# Interface substitutions in a nanobody against a DUF4258 protein

The target was a bacterial DUF4258 domain-containing protein.

Target sequence: MADIIFTQHALQRMSQRGFHRTDVFLALAIGKKIYAEGTLFVFLGKRCLTGFGNLAERLEGLTLVMEPKTNTLLTVYRNRRRPENIRHKERRFRRFTMKYKLLN

Starting nanobody, numbered sequentially along the chain: QVQLQESGGGSVQPGGSLTLSCAASGYTFGLSFSGWFRQAPGKENEGVAAILIELGLTTYADSVKGRFTISRDNAKDTVYLRMNSLKPEDTAIYYCASTKGPFGLPEREFYWGQGTQVTVSS

Here is the predicted structure of the unmutated complex.
């Protein structure tokens, strides 16, 4: 049975931003997935949260940064921008050229 | 439409055990997340445990880890929360919730149960 590993950094960011472990699981279930250079980004945009009521406000923009090989949550942040910005941010840090594939 | 029905709440002494059930009925195709949340008087809603149905992965709030177990019976569309070593701090109304995944259905909705009371008192 594989678990999601929460790093101490990710837990600190979650606490700072008011995200719970159960929110991470919700994002994994319904979020938009973007695979970039061995890193998985999972994005909960406004469209994914239609019909969620008050939860939508708290969850909108939740972005997971994961290492999928080890099921490890590296960090979280809030991004109310479109998911293509994720690839530009990753490129600035890593200086890699990547095939872009949007996982839905 | 999906309807969620909780059961199994009640009163128990500290150290006792309860098992909550959340039965899903209606059009349950595509349910991908199920979780338990609790609300105690004067406190914020807290996520307690969740399961990713297709992957079988589970997570727990730190306050319940090692004492609570979430599981699912796929044949019955029912999610369980087994609660052991109960403490007065676990006293709350417990709600189950489920959602459908974005790729299998035309609409994404968050479904709540009506809640079941758990009281742990000495």

All structures and effects on binding were predicted computationally, and none was measured experimentally.

## CDR1, CDR2 and the target helix around F25

The first mutant, A50R/L57Y/T58Y, altered CDR2, where A50 rested on target T22 and F25, L57 lay against A2, I4 and F25, and T58 grazed F25. The combination was a large predicted loss for binding, and the starting design remained the incumbent. The mutant could not be placed reliably, possibly because arginine did not fit the space occupied by alanine.

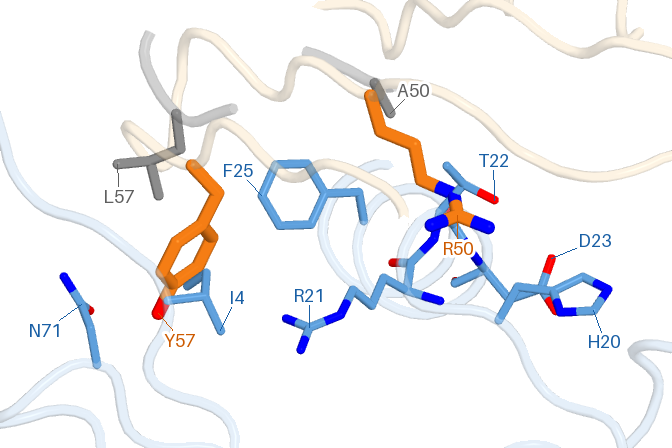
L57Y and A50R near target I4, T22 and F25, with old side chains gray, new ones orange and target residues blue. Only one of the repeated predictions is pictured each time, with dashes for its possible hydrogen bonds; the description keeps to bonds found in a majority of the models.

In I51L/L52I, binder I51 had only brushed target F25, whereas L52 had nestled against F25, L28 and A29. With these substitutions, the modeled interaction was weaker than the incumbent's. No dependable binding mode emerged; moving the branch point of residue 52 toward the backbone may have spoiled its fit.

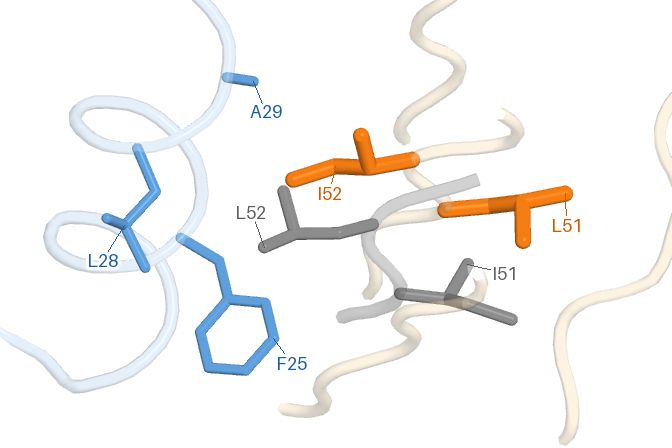
L52I and I51L beside target F25, L28 and A29.

F33I/L52F changed the same leucine together with CDR1 residue F33, which lay on target F25 and L26. When this pair was modeled, the complex was strongly destabilized. Its geometry was uncertain, but both positions stayed hydrophobic, suggesting that shape mattered as well as nonpolar character.

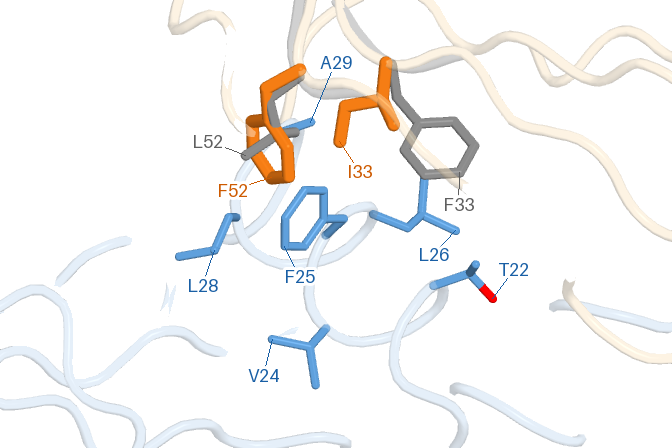
L52F and F33I near target F25, L26 and A29.

S32L/F33P/T59E replaced binder F33 again, along with S32, at the edge of target A29 and I30, and T59, which contacted target R21, T22 and F25. Predicted binding fell sharply. No reliable pose supported a salt bridge between the glutamate and target R21, and proline may have distorted CDR1 while removing its aromatic contact.

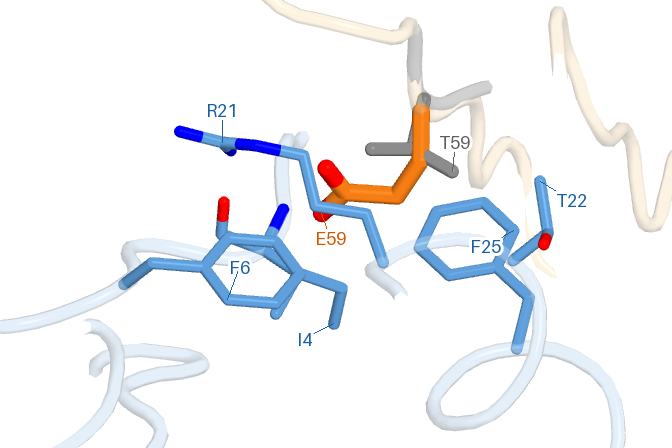
T59E beside target R21, T22 and F25.

## CDR3 and the contact with the target's N-terminus

T99V/F110P altered CDR3, where T99 touched target I30 and F110 touched target F52. This mutant formed a stronger predicted interaction than the incumbent and replaced it. Both new residues kept those partners, and binder E109 gained contact with target T50, although the salt bridge from binder D62 to target R21 was lost. Valine may have suited the nonpolar surroundings, or proline may have stiffened the loop.

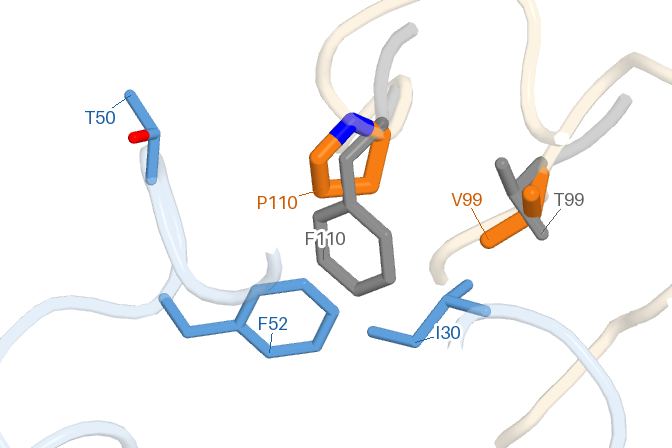
F110P and T99V with target I30, T50 and F52.

In L55T/L57S/P106G, binder L55 had skimmed target M1, L57 had covered M1 through I4 and F25, and P106 had rested on I30. The modeled complex was stabilized, and all three substitutions were carried forward. In a shifted pose, S57 hydrogen-bonded to the backbone of target A2 while still touching F25, and the D62 salt bridge returned. T55 remained peripheral, and G106 had no persistent partner. A small hydroxyl group plausibly suited the target's N-terminal backbone, although its contribution was not isolated.

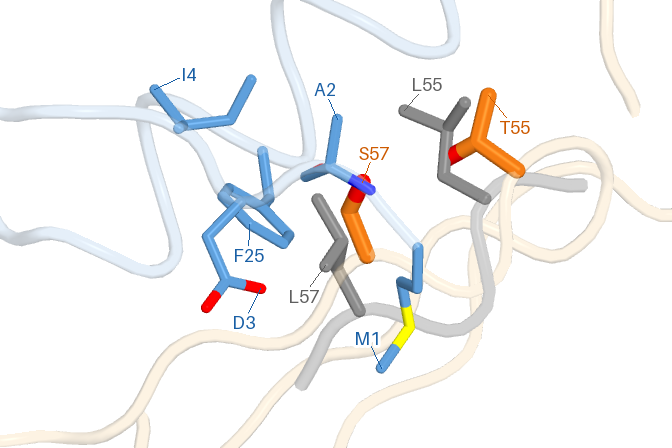
L57S and L55T near target M1, A2 and F25.

S32V/R108F changed two marginal contacts, those of binder S32 with target A29 and I30 and of binder R108 with target F52. The pair was a computed gain for binding and entered the incumbent. The pose moved again, with V32 still marginal and F108 settled among target I30, C48 and F52. Covering this hydrophobic patch may have helped, as may an indirect effect of valine on CDR1.

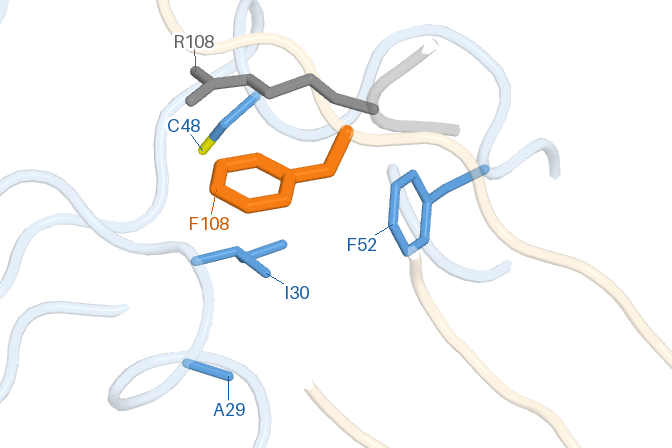
R108F with target I30, C48 and F52.

## Binder position 52 and the CDR3 edge

In L52M/G106R, binder L52 had contacted target F25, L28 and A29, while G106 had just reached C48. The mutant's predicted interaction was far weaker than the incumbent's. M52 kept the same partners, R106 found no stable one, and binder S57 lost its hydrogen bond to target A2. Methionine may have displaced CDR2, or CDR3 may have needed glycine's flexibility.

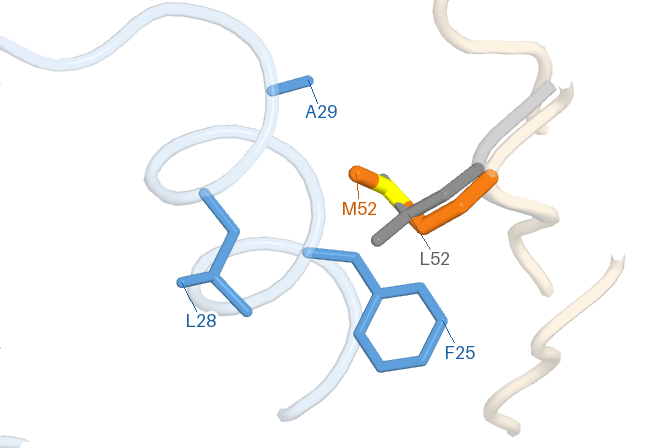
L52M against target F25, L28 and A29.

L105Q/F108K replaced binder L105, which grazed target R47, and F108, which sat on target I30, C48 and F52. When the pair was modeled, the stability of the complex was essentially unaffected, and the incumbent was retained. Neither new residue held a steady contact. The contacts did not explain this tolerance, which cautioned against crediting the earlier gain to F108 alone.

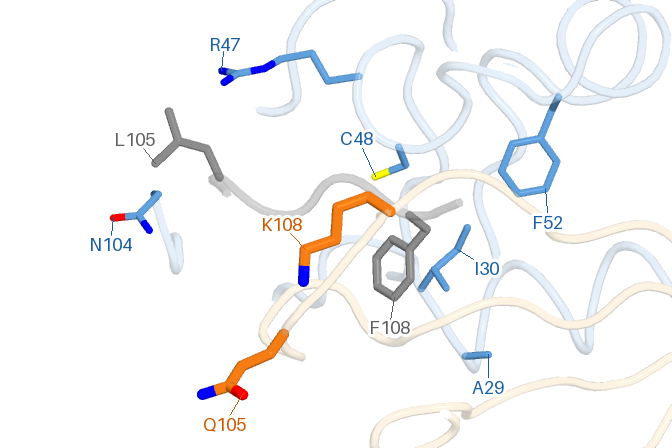
F108K and L105Q near target I30, R47, C48 and F52.

In E107W/P110Q, binder E107 had lightly touched target R47, and P110 had lain against G51 and F52. The change was a predicted loss for binding. W107 nevertheless reached target T50, and Q110 hydrogen-bonded to the backbone of G51 and F52. These additions may not have repaid the cost of desolvating glutamine and freeing the loop from proline's constraint.

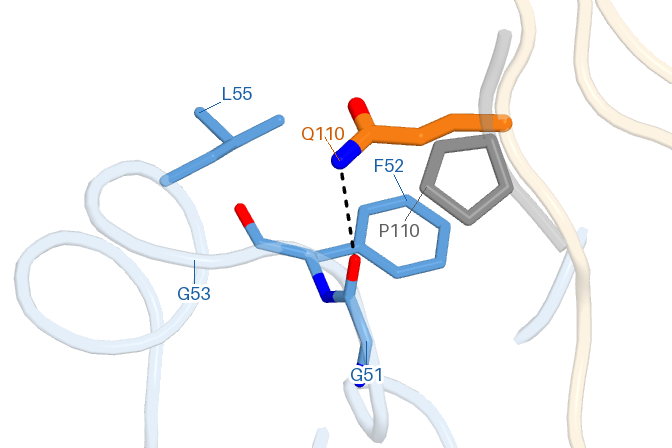
P110Q beside target G51 and F52.

## The helix-facing surface and its flanks

F33Y/T59W/P110I replaced the same proline, together with binder F33, on target F25, L26 and A29, and binder T59, on R21, T22 and F25. The computed interaction was much weaker than the incumbent's. No trustworthy pose was obtained; crowding of the helix by tryptophan was one possible cause.

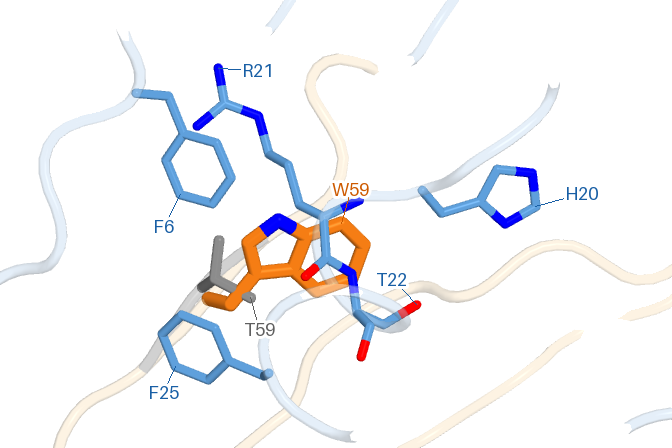
T59W near target R21, T22 and F25.

F33E/A50E introduced carboxylates where binder F33 and A50 had together covered target T22, F25, L26 and A29. In the model, the complex was greatly destabilized. New contacts could not be assigned, but burying negative charge against a largely nonpolar helix face was probably costly.

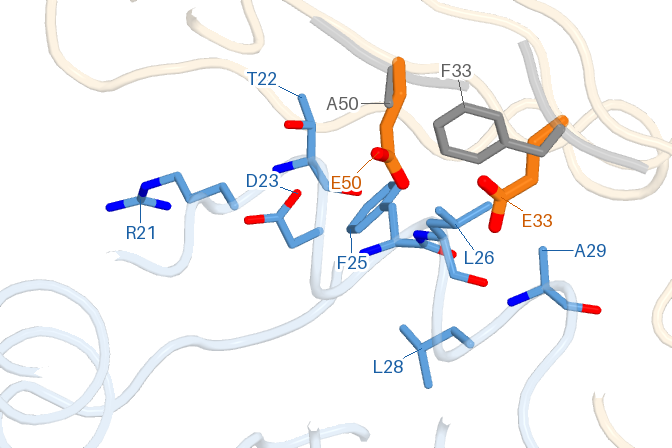
F33E and A50E with target T22, F25, L26 and A29.

In G56V/T59V, binder G56 had bordered target M1, and T59 had met R21, T22 and F25. The pair was a large predicted loss for binding. V59 kept those partners and added target F6, while V56 made no lasting contact, so the contacts offered little explanation. Valine may have strained a CDR2 turn that favored glycine.

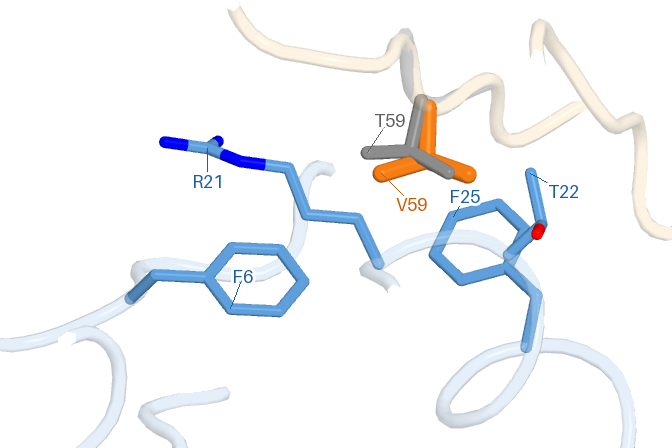
T59V among target F6, R21, T22 and F25.

T58Y/V99W enlarged binder T58, at the fringe of target F25, and V99, which by then rested on target F52. With both aromatics, the nanobody was expected to bind far more weakly than the incumbent. Its placement was unresolved, perhaps because tryptophan overfilled the space beneath CDR3, although T58Y had also featured in an earlier large loss.

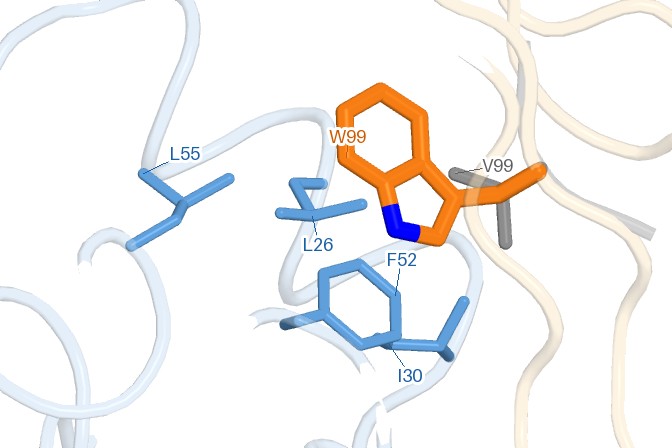
V99W near target L26, I30, F52 and L55.

L52F/F108Y altered binder L52, on target F25, L28 and A29, and binder F108, on I30, C48 and F52. Modeling indicated a strongly destabilized complex. F52 of the binder exchanged target L28 for M1, while Y108 left target C48 and F52 and hydrogen-bonded to the A29 backbone. Framework residues E44 and N45 gained contact with target R58, and G47 with T22, but binder A50 lost T22 and S57 lost both A2 and F25. The bulkier residue 52 may have levered CDR2 away from the helix.

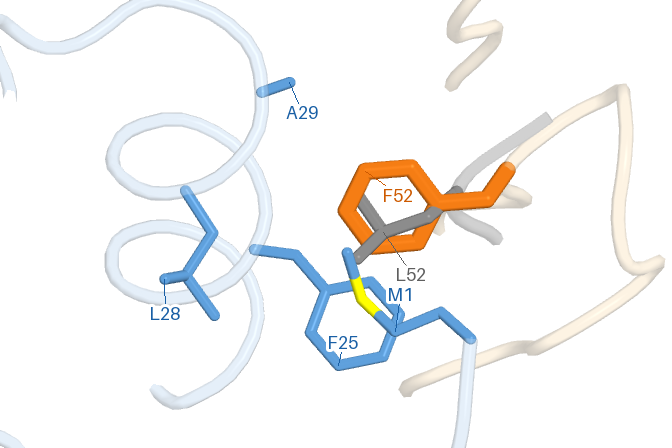
L52F with target M1, F25, L28 and A29.

V32I/A50V/L52W enlarged binder V32, which skirted target A29 and I30, and A50 and L52, which together spanned target T22, F25, L28 and A29. The result was a large computed loss for binding. No credible arrangement was found, consistent with limited room against the helix.

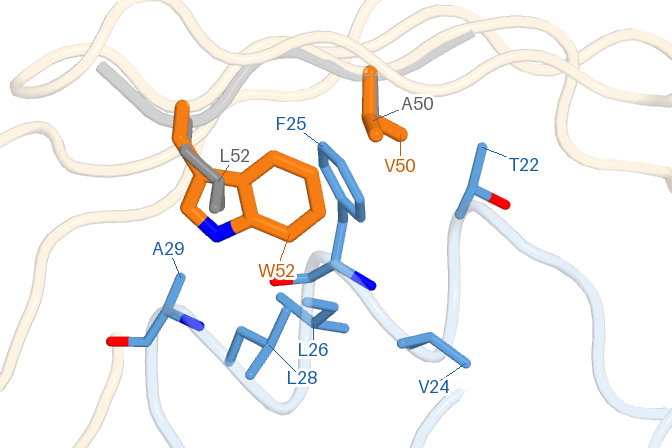
L52W and A50V near target T22, F25, L28 and A29.

G56S/P110F replaced binder G56, beside target M1, and restored the original phenylalanine where P110 had contacted target G51 and F52. The mutant's predicted interaction was weaker than the incumbent's. S56 still only grazed M1, while F110 lay on target F52 and L55 and no longer on G51. Either loop may have lost a backbone shape favored by glycine or proline.

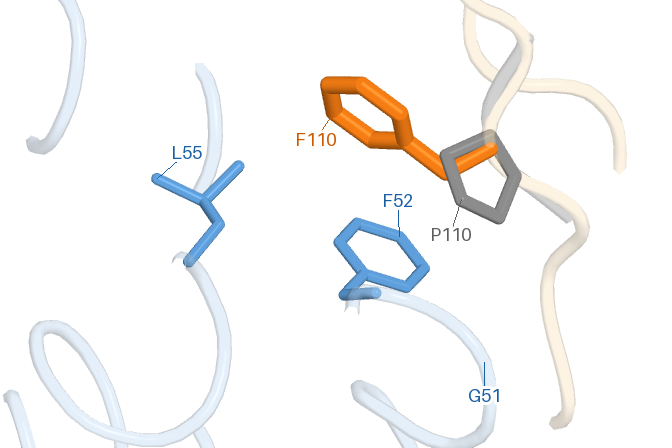
P110F beside target G51, F52 and L55.

## The interface as a whole

The best design carried S32V/L55T/L57S/T99V/P106G/R108F/F110P. It was predicted to bind far better than the starting nanobody, with moderate confidence in the modeled interface.

Final sequence: QVQLQESGGGSVQPGGSLTLSCAASGYTFGLVFSGWFRQAPGKENEGVAAILIETGSTTYADSVKGRFTISRDNAKDTVYLRMNSLKPEDTAIYYCASVKGPFGLGEFEPYWGQGTQVTVSS

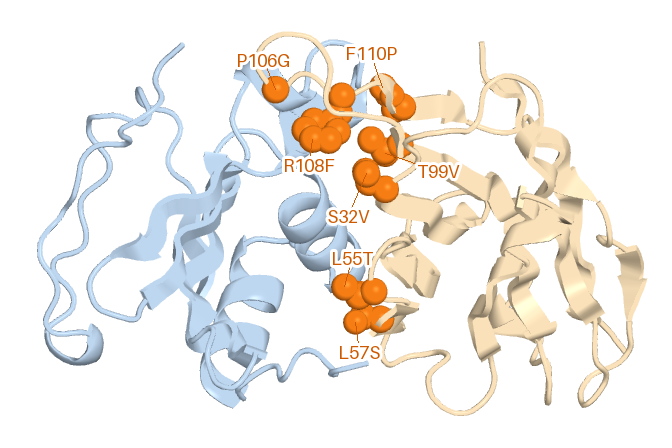
The final complex, with the target pale blue, the binder pale orange and side chains that differ from the start as orange spheres.

Because substitutions were always combined, preferences at single positions remained inferences. The predictions favored a closely fitted, mostly nonpolar surface against the target helix around F25: phenylalanine at binder position 33, alanine at 50, leucine at 52 and threonine at 59. At its border, the favored design had glycine at 56, a small hydrogen-bonding residue at 57 for the target A2 backbone, and aspartate at 62 opposite target R21. Near target F52, the models favored compact valine at 99 and proline at 110; phenylalanine at 108 added hydrophobic contact but appeared replaceable.

The predictions argued against extra bulk or buried charge facing the helix, and even conservative changes there accompanied losses. Additional contacts or hydrogen bonds did not by themselves ensure stronger predicted binding.